Engineer: How does a small helical protein grip a surface where greasy methionine, leucine and phenylalanine lie among polar glutamine, arginine and lysine? That is the problem at this site on a DsrE family protein from Pistricoccus aurantiacus.

The target sequence is MISSRFTRLFLPLATLALGLGASVASQASSEDSTQAGAAEKAMVIVTSDSLQTQGMAMVLSRTMQQQGTELNILLCDQAGDLAISDYQSESALAPRDMKPEGLLQMIMDDGADVAVCALYLPNSDYQESDLREGVSVAQPPSMAEMMRDSDTKVFHF

The starting minibinder is SDNFFELMAEGDVDDLDEFIEFMGPYVDALMKNPMSTKQFEKMFLAAVKEFAEMGKAKKAAKKGS

Co-folded model of the target and the binder:
């Protein structure tokens, strides 16, 4: 090997390292789980009929949303009433802006996905046309996929 | 009292956005260390109580002027 063959620079070795470095940097960026840079995902399931619990769930959801968390809100059982367009909580104790349905609307307006459980409407006096604009009926396969996603934190209220 | 809505009223909370921003560190703790709903409720009520005390302090300072 002649050092004059600078093709032997094994700068190709350094190029291999650059290639590996590019791959590693790409992998490191992906692997870093960039907790600050990658949006964390949350699924917030609300089933409670408690005004306080519903309000707490909505405050938590709104706070996570403002921090850049991707939200999916699932309204089931008694909390399905929050999905109804003319529903008003009897919140004599709540400040005007602290009604759960008002917070839910703010959360939807800022782009969160909100769905009602598939069993809610059939067990209510409501129809799909009674849902708040933008609320969908949850599809069980999509919910199952989301709950299996290791990047999605699941909260139940 | 531990009622969330009563604590907010006692604190004279005027700005929901201010309260939501205040909740940031508590949500960070939740996102790092998942906890039961009961555990989170205790933490949430403690946070609301702290925020209400800040509201009382603001009112006291205003009266002092």
């Amino acid at each position: 090997m002649i050092s004059s063959r600078f093709t032997r620079l094994f700068l190709p070795l350094a190029t291999l390292a650059l290639g590996l470095g590019a791959s590693v940097a790409s992998q490191a960026s992906s692997e870093d789980s960039t907790q600050a840079g990658a949006a964390e995902k949350a699924m917030v399931i609300v089933t409670s009929d408690s005004l306080q619990t519903q309000g707490m769930a909505m405050v938590l959801s709104r706070t996570m949303q403002q921090q850049g968390t991707e939200l999916n809100i699932l309204l089931c059982d008694q909390a399905g009433d929050l999905a109804i367009s003319d529903y008003q909580s009897e919140s004599a104790l709540a400040p005007r802006d602290m009604k759960p349905e008002g917070l839910l609307q703010m959360i939807m307006d800022d782009g969160a996905d909100v769905a009602v459980c598939a069993l809610y409407l059939p067990n209510s006096d409501y129809q799909e046309s009674d849902l708040r604009e933008g609320v969908s009926v949850a599809q069980p396969p999509s919910m199952a996929e989301m709950m299996r996603d290791s990047d999605t934190k699941v909260f139940h209220f | 009292s531990d009622n969330f809505f009563e604590l907010m009223a006692e604190g004279d909370v005027d700005d929901l956005d201010e309260f939501i921003e205040f909740m940031g560190p508590y949500v960070d703790a939740l996102m790092k260390n998942p906890m039961s709903t009961k555990q989170f409720e205790k933490m949430f009520l403690a946070a609301v109580k702290e925020f209400a005390e800040m509201g009382k302090a603001k009112k006291a300072a205003k009266k002092g002027s």

Analyst: It has to cover the nonpolar side chains without stranding polar groups away from water. All structures and binding effects here are computed, not measured. Each candidate carries swaps in the binder and is compared with the parent, the best design so far.

Engineer: Rate L16→F with I20→F: helps, hurts, or neutral?

Analyst: Hurts, by prediction. In the parent's second helix, L16 rests against target M98, L103 and M106, and I20 against target V59, R62, T63 and Q66. The candidate has no reliable bound pose. Both swaps stay hydrophobic, so the rings' bulk or shape may be the trouble.

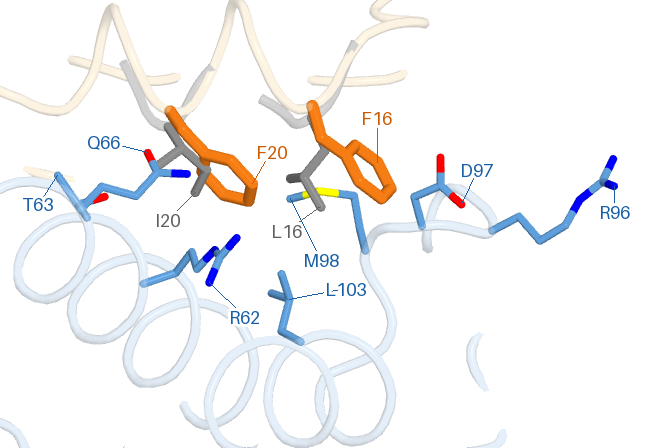
L16→F and I20→F overlaid on the parent's pose near target R62, T63, M98 and L103, with old side chains gray, new ones orange and target residues blue. Only one of the repeated predictions is pictured each time, with dashes for its possible hydrogen bonds; the description keeps to bonds found in a majority of the models.

Engineer: I need a binder at least as good as the parent. Does V27→W with M31→I clear that bar?

Analyst: No, it is predicted to fall short, with its placement uncertain. Binder V27 meets target L60 and T63, while M31 reaches target M64, K153 and F155. Tryptophan could crowd the first spot, and branched isoleucine may lack methionine's flexible reach.

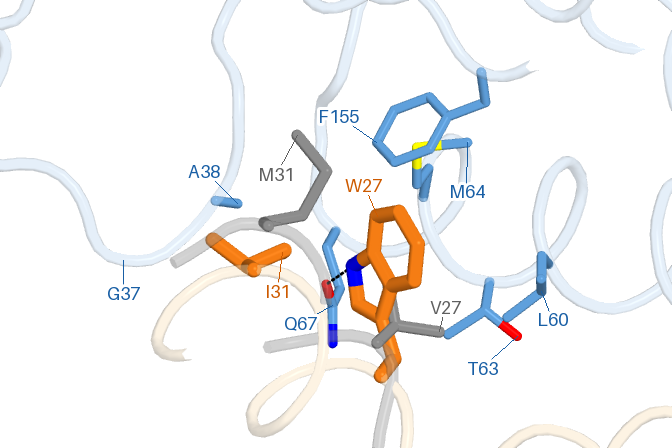
V27→W and M31→I beside target L60, T63, M64 and F155.

Engineer: How do D17→L and G24→R change affinity for the target?

Analyst: They probably lower it, and the modelled pose becomes doubtful. Binder D17 only grazes target Q66, and G24 skims target T63 and Q67. Such light contacts explain little, though arginine needs far more room than glycine.

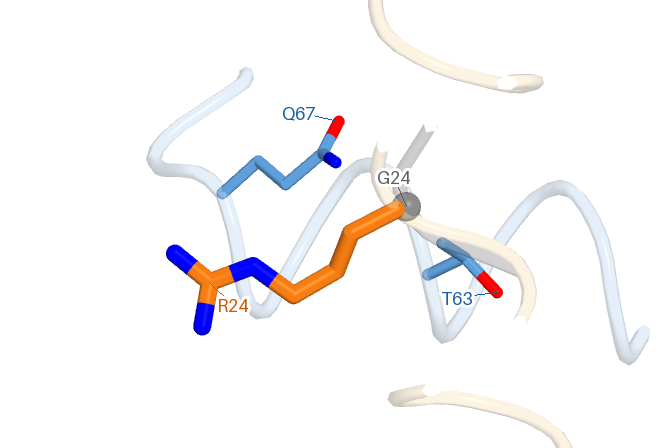
G24→R overlaid on the parent's pose near target T63 and Q67.

Engineer: Determine whether F5→H with I20→T retains, exceeds, or falls short of the parent's binding.

Analyst: It is expected to fall short. F5, in the binder's first helix, lies against target L51, A94 and M98. Histidine is smaller and more polar, as is threonine relative to I20. No dependable pose emerges, perhaps because both patches lose nonpolar cover.

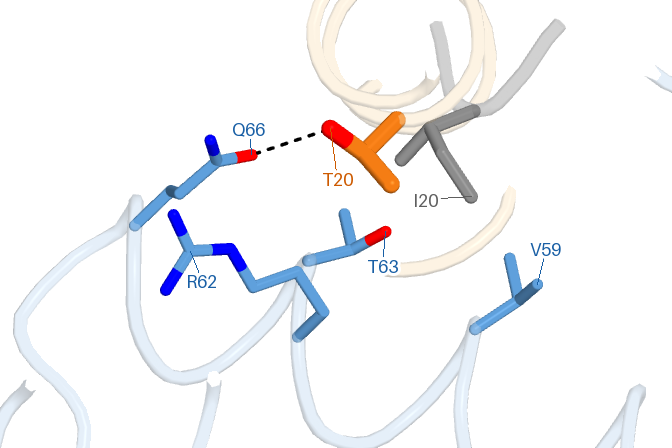
I20→T beside target V59, R62, T63 and Q66.

Engineer: Is F19→D with E41→A harmful or helpful to the complex?

Analyst: Harmful, in the prediction, and the fit is unresolved. Binder F19 covers target V59 and M98, where aspartate's charge would probably be costly to bury. In the third helix, alanine also removes most of the side chain that E41 lays against target M56.

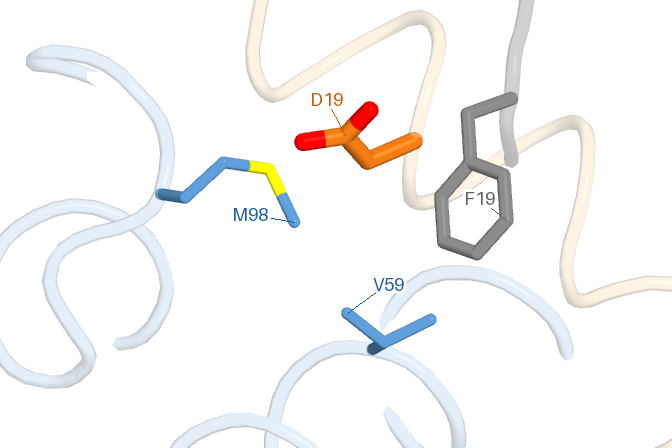
F19→D overlaid on the parent's pose near target V59 and M98.

Engineer: What do F5→L and F44→W do to affinity?

Analyst: They lower the predicted affinity and leave no trustworthy pose. Leucine offers target L51, A94 and M98 less surface than binder F5 does. Tryptophan enlarges the ring that binder F44 sets on target M56 and V59. Keeping both positions greasy seems insufficient.

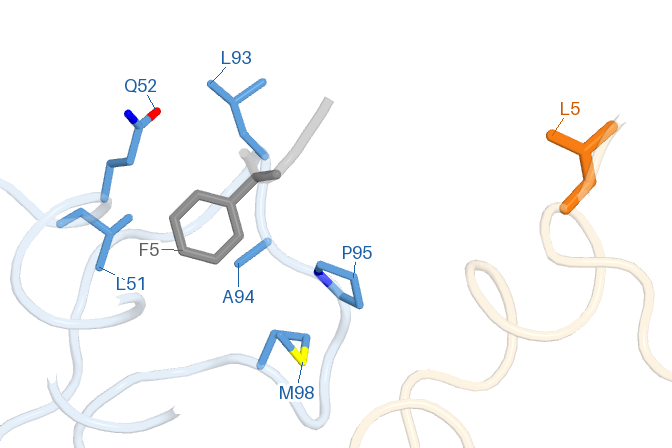
F5→L overlaid on the parent's pose near target L51, A94 and M98.

Engineer: Rate F19→Q with L30→I.

Analyst: The pair is predicted to hurt, and its docking is unclear. Glutamine is uncharged but still a polar substitute for the binder's F19 ring. Binder L30 touches target L60 and F155, and isoleucine branches nearer the backbone, which could spoil that fit.

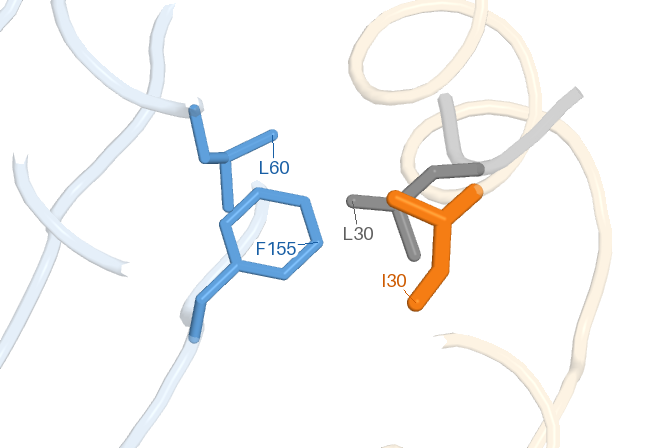
L30→I overlaid on the parent's pose near target L60 and F155.

Engineer: Does E6→R with E41→R at least match the parent?

Analyst: No, its computed binding is weaker, without a settled pose. Binder E6 just brushes target L93, and E41 leans on target M56. Both swaps reverse a charge and add length, but these nonpolar partners don't reveal which change matters.

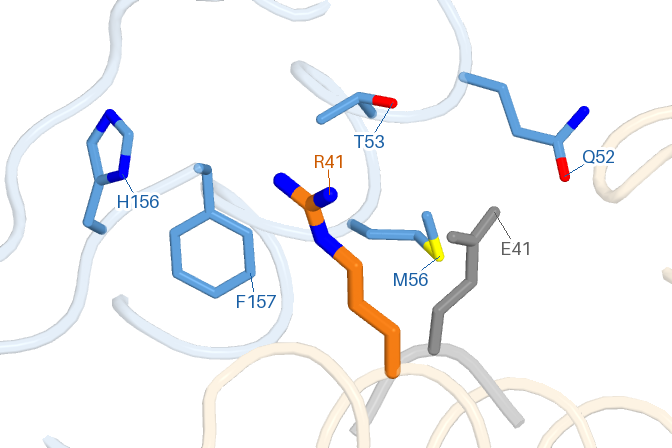
E41→R beside target Q52, M56 and H156.

Engineer: How do D17→Y and I20→W change affinity?

Analyst: They probably lower it, and the prediction cannot place the binder firmly. Tyrosine lands at the margin near target Q66, while tryptophan must fit the space beside target V59 and T63. Larger and smaller replacements for binder I20 have now fared poorly, suggesting a close fit, although each has a companion swap.

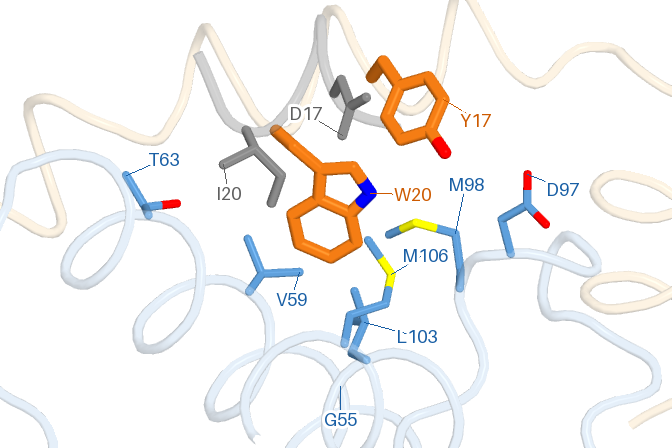
D17→Y and I20→W overlaid on the parent's pose near target V59, T63 and M98.

Engineer: Does L16→I with G55→V retain, exceed, or fall short of the parent's binding?

Analyst: It exceeds it in the prediction, so this candidate becomes the parent. Binder I16 keeps leucine's partners, target M98, L103 and M106, and adds target D97. Binder V13 also comes against target M98. Reshaping position 16 without enlarging it may improve the seating. Binder position 55 makes no lasting target contact before or after, but valine could stiffen the third helix, so neither swap earns sole credit.

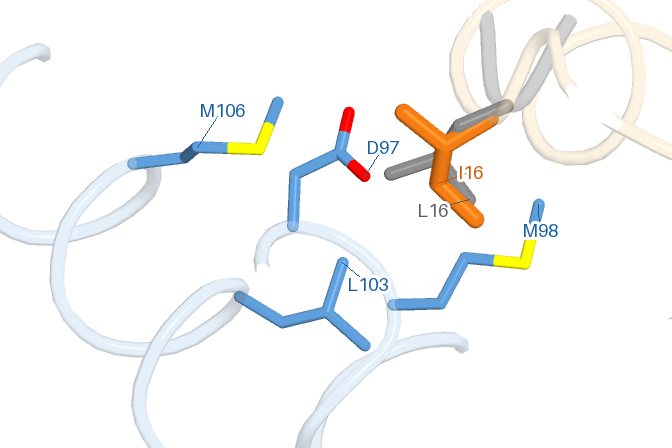
L16→I beside target D97, M98, L103 and M106.

Engineer: Is M23→W with F44→L harmful or helpful?

Analyst: Very harmful, as modelled, with no credible pose. Binder M23 only skirts target V59 and T63, yet there may be no space for tryptophan. Leucine, meanwhile, takes away the broad face that binder F44 presents to target M56 and V59.

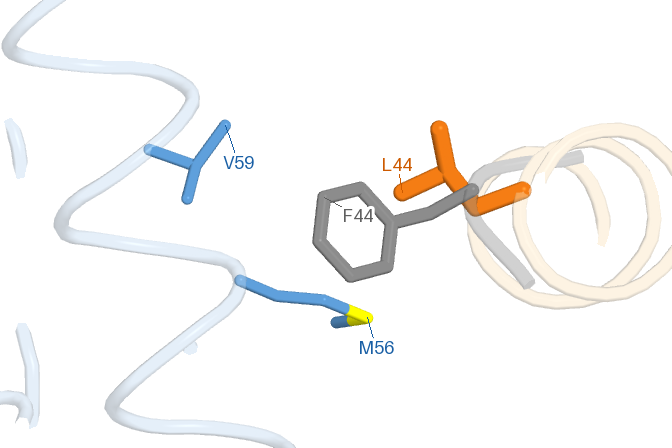
F44→L overlaid on the parent's pose near target M56 and V59.

Engineer: What do F19→I and V27→D do to affinity?

Analyst: They cut predicted affinity sharply and leave the arrangement in doubt. Isoleucine may not reach target V59 as binder F19 does. Aspartate puts a charge where binder V27 meets target L60 and T63, and a leucine offers nothing to compensate for its lost water.

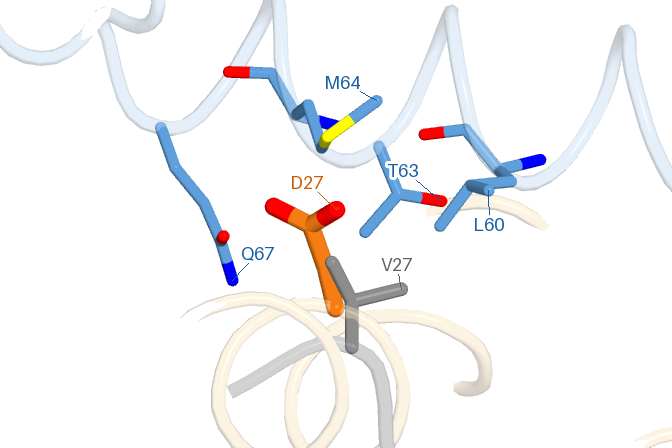
V27→D overlaid on the parent's pose near target L60, T63 and M64.

Engineer: Rate V13→Q with M31→Y.

Analyst: The pair is expected to hurt badly, and no firm pose remains. Glutamine makes the binder's V13 loop contact with target M98 polar. Tyrosine puts a rigid ring where binder M31 fits among target M64, K153 and F155. As with isoleucine there, lost flexibility may contribute.

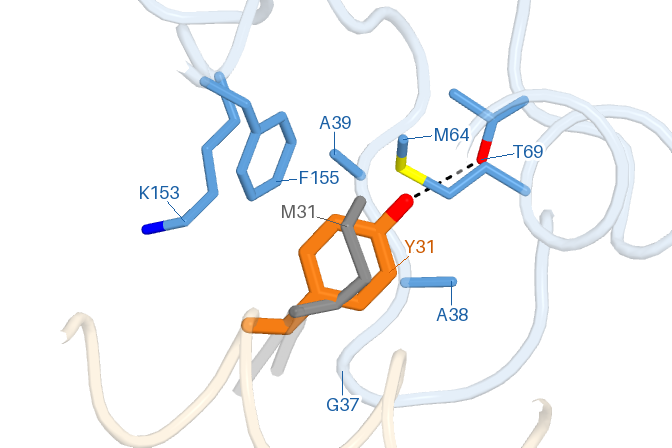
M31→Y beside target M64, K153 and F155.

Engineer: Does E6→I with V13→L bind at least as well as the parent?

Analyst: No, it is predicted to fall far short, with an uncertain pose. In this parent, binder E6 rests on target L93 and V13 on target M98. Greasier side chains look suitable for both, so the contacts don't explain the loss.

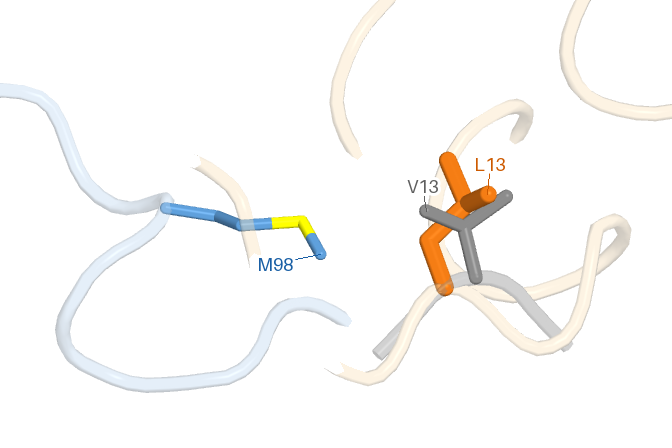
V13→L overlaid on the parent's pose near target M98.

Engineer: How do F44→R and L45→K change affinity?

Analyst: They probably lower it, and the complex is poorly defined. Binder F44 covers target M56 and V59, and L45 lies against target Q52. Neighbouring positive charges would likely suit this uncharged patch poorly.

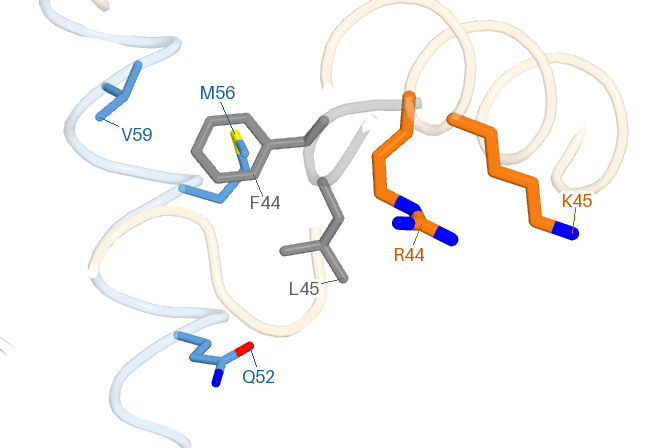
F44→R and L45→K beside target Q52, M56 and V59.

Engineer: Determine where A9→G with M23→H stands against the parent.

Analyst: It falls well short in computed binding and has no convincing pose. Glycine removes the methyl group that binder A9 sets against target L93 and may loosen the first helix. Histidine brings a polar ring to binder position 23, close to target V59 and T63.

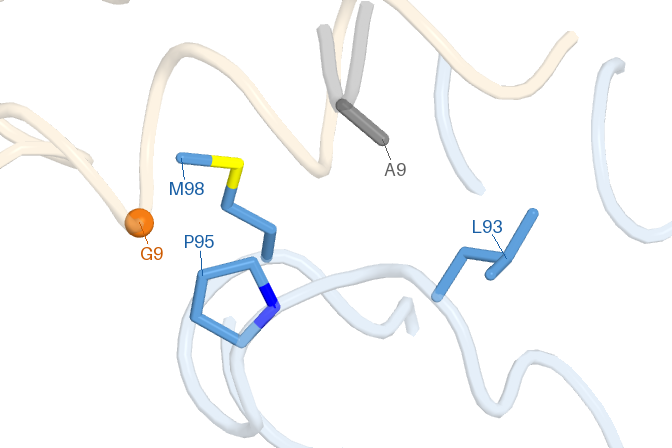
A9→G overlaid on the parent's pose near target L93, P95 and M98.

Engineer: Is F5→Y with T37→V harmful or helpful?

Analyst: Very helpful, by prediction, and it becomes the parent. Binder Y5 keeps the ring against target L51, A94, M98 and K99 and gains a hydrogen bond to the M98 backbone, though contacts with target G55 and P100 drop out. Binder V37 loses threonine's hydrogen bond to the target H156 backbone but stays on target F157. Binder V13 also leaves target M98.

Tyrosine plausibly adds a polar anchor while keeping the large ring that histidine and leucine lack, and valine may suit a phenylalanine neighbour. Their separate contributions are unknown.

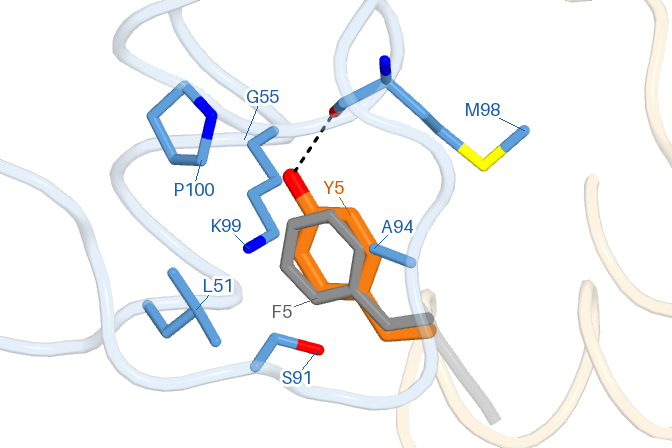
F5→Y beside target L51, A94, M98 and K99.

Engineer: What do F4→G and E41→S do to affinity?

Analyst: They greatly lower the expected affinity, and the pose is no longer secure. Binder F4 lies against target Q52, G55 and V59, with a backbone hydrogen bond to Q52. Binder E41 also hydrogen-bonds to Q52 and touches target M56. Glycine strips away the ring, and serine is probably too short to replace glutamate.

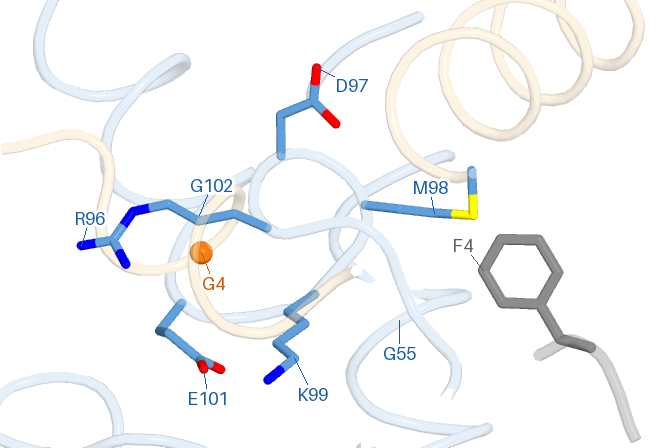
F4→G overlaid on the parent's pose near target G55, D97 and M98.

Engineer: Rate E21→K with D28→A.

Analyst: The pair is predicted to help, and both swaps are kept. Binder position 21 has no stable target contact either way, and position 28 only grazes target Q67 before and after. Binder V27 does gain contact with target M64. Less negative charge, or alanine's preference for helices, might settle the second helix, but direct contacts at the swapped positions don't account for the gain.

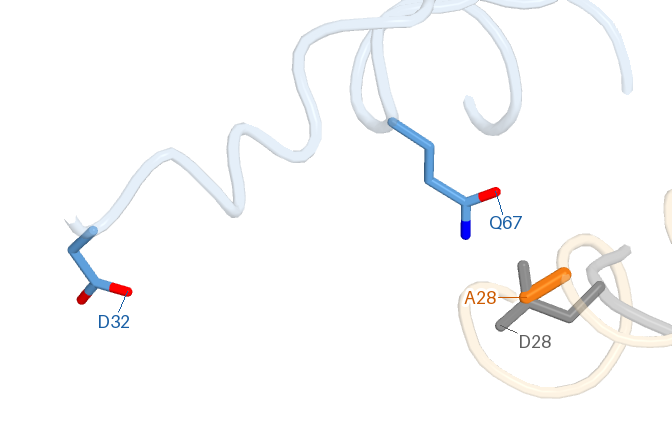
D28→A near target D32 and Q67.

Engineer: Which design comes out best overall?

Analyst: That last candidate, carrying F5→Y, L16→I, E21→K, D28→A, T37→V and G55→V. It is predicted to bind far better than the start, with a confidently modelled interface.

Its sequence is SDNFYELMAEGDVDDIDEFIKFMGPYVAALMKNPMSVKQFEKMFLAAVKEFAEMVKAKKAAKKGS

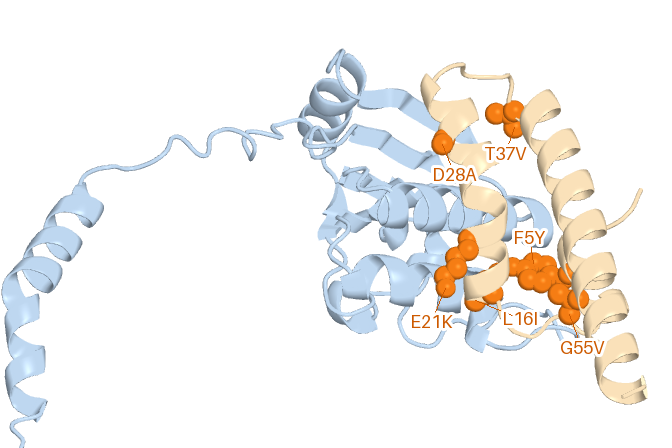
The whole final complex, with the target pale blue, the binder pale orange and side chains that differ from the start as orange spheres.

Engineer: So what does this target want from a binder?

Analyst: The predictions favor a closely fitted hydrophobic face with a few well-placed hydrogen bonds. On the binder's first helix, that means aromatic F4 against target Q52 and V59, and Y5 over target L51 and A94, bonded to the M98 backbone. Nonpolar M8 and A9 cover target M98 and L93.

On the second helix, they favor medium aliphatic side chains: I16 at target D97 and M98, I20 at target R62 and T63, V27 and L30 around target L60, and flexible M31 at target M64 and F155. The ring of binder F19 covers target V59, and the backbone of G24 hydrogen-bonds to target Q67.

On the third, they favor V37 against target F157, the rings of F40 and F44 over target M56, and E41 hydrogen-bonded to target Q52, with L45 alongside.

Because the swaps come in pairs, each preference is an inference. The predictions argue against charges at binder positions 19, 27 and 44, bulky rings at 16, 20, 23, 27 and 31, and trimming the aromatics at 4, 5, 19 and 44.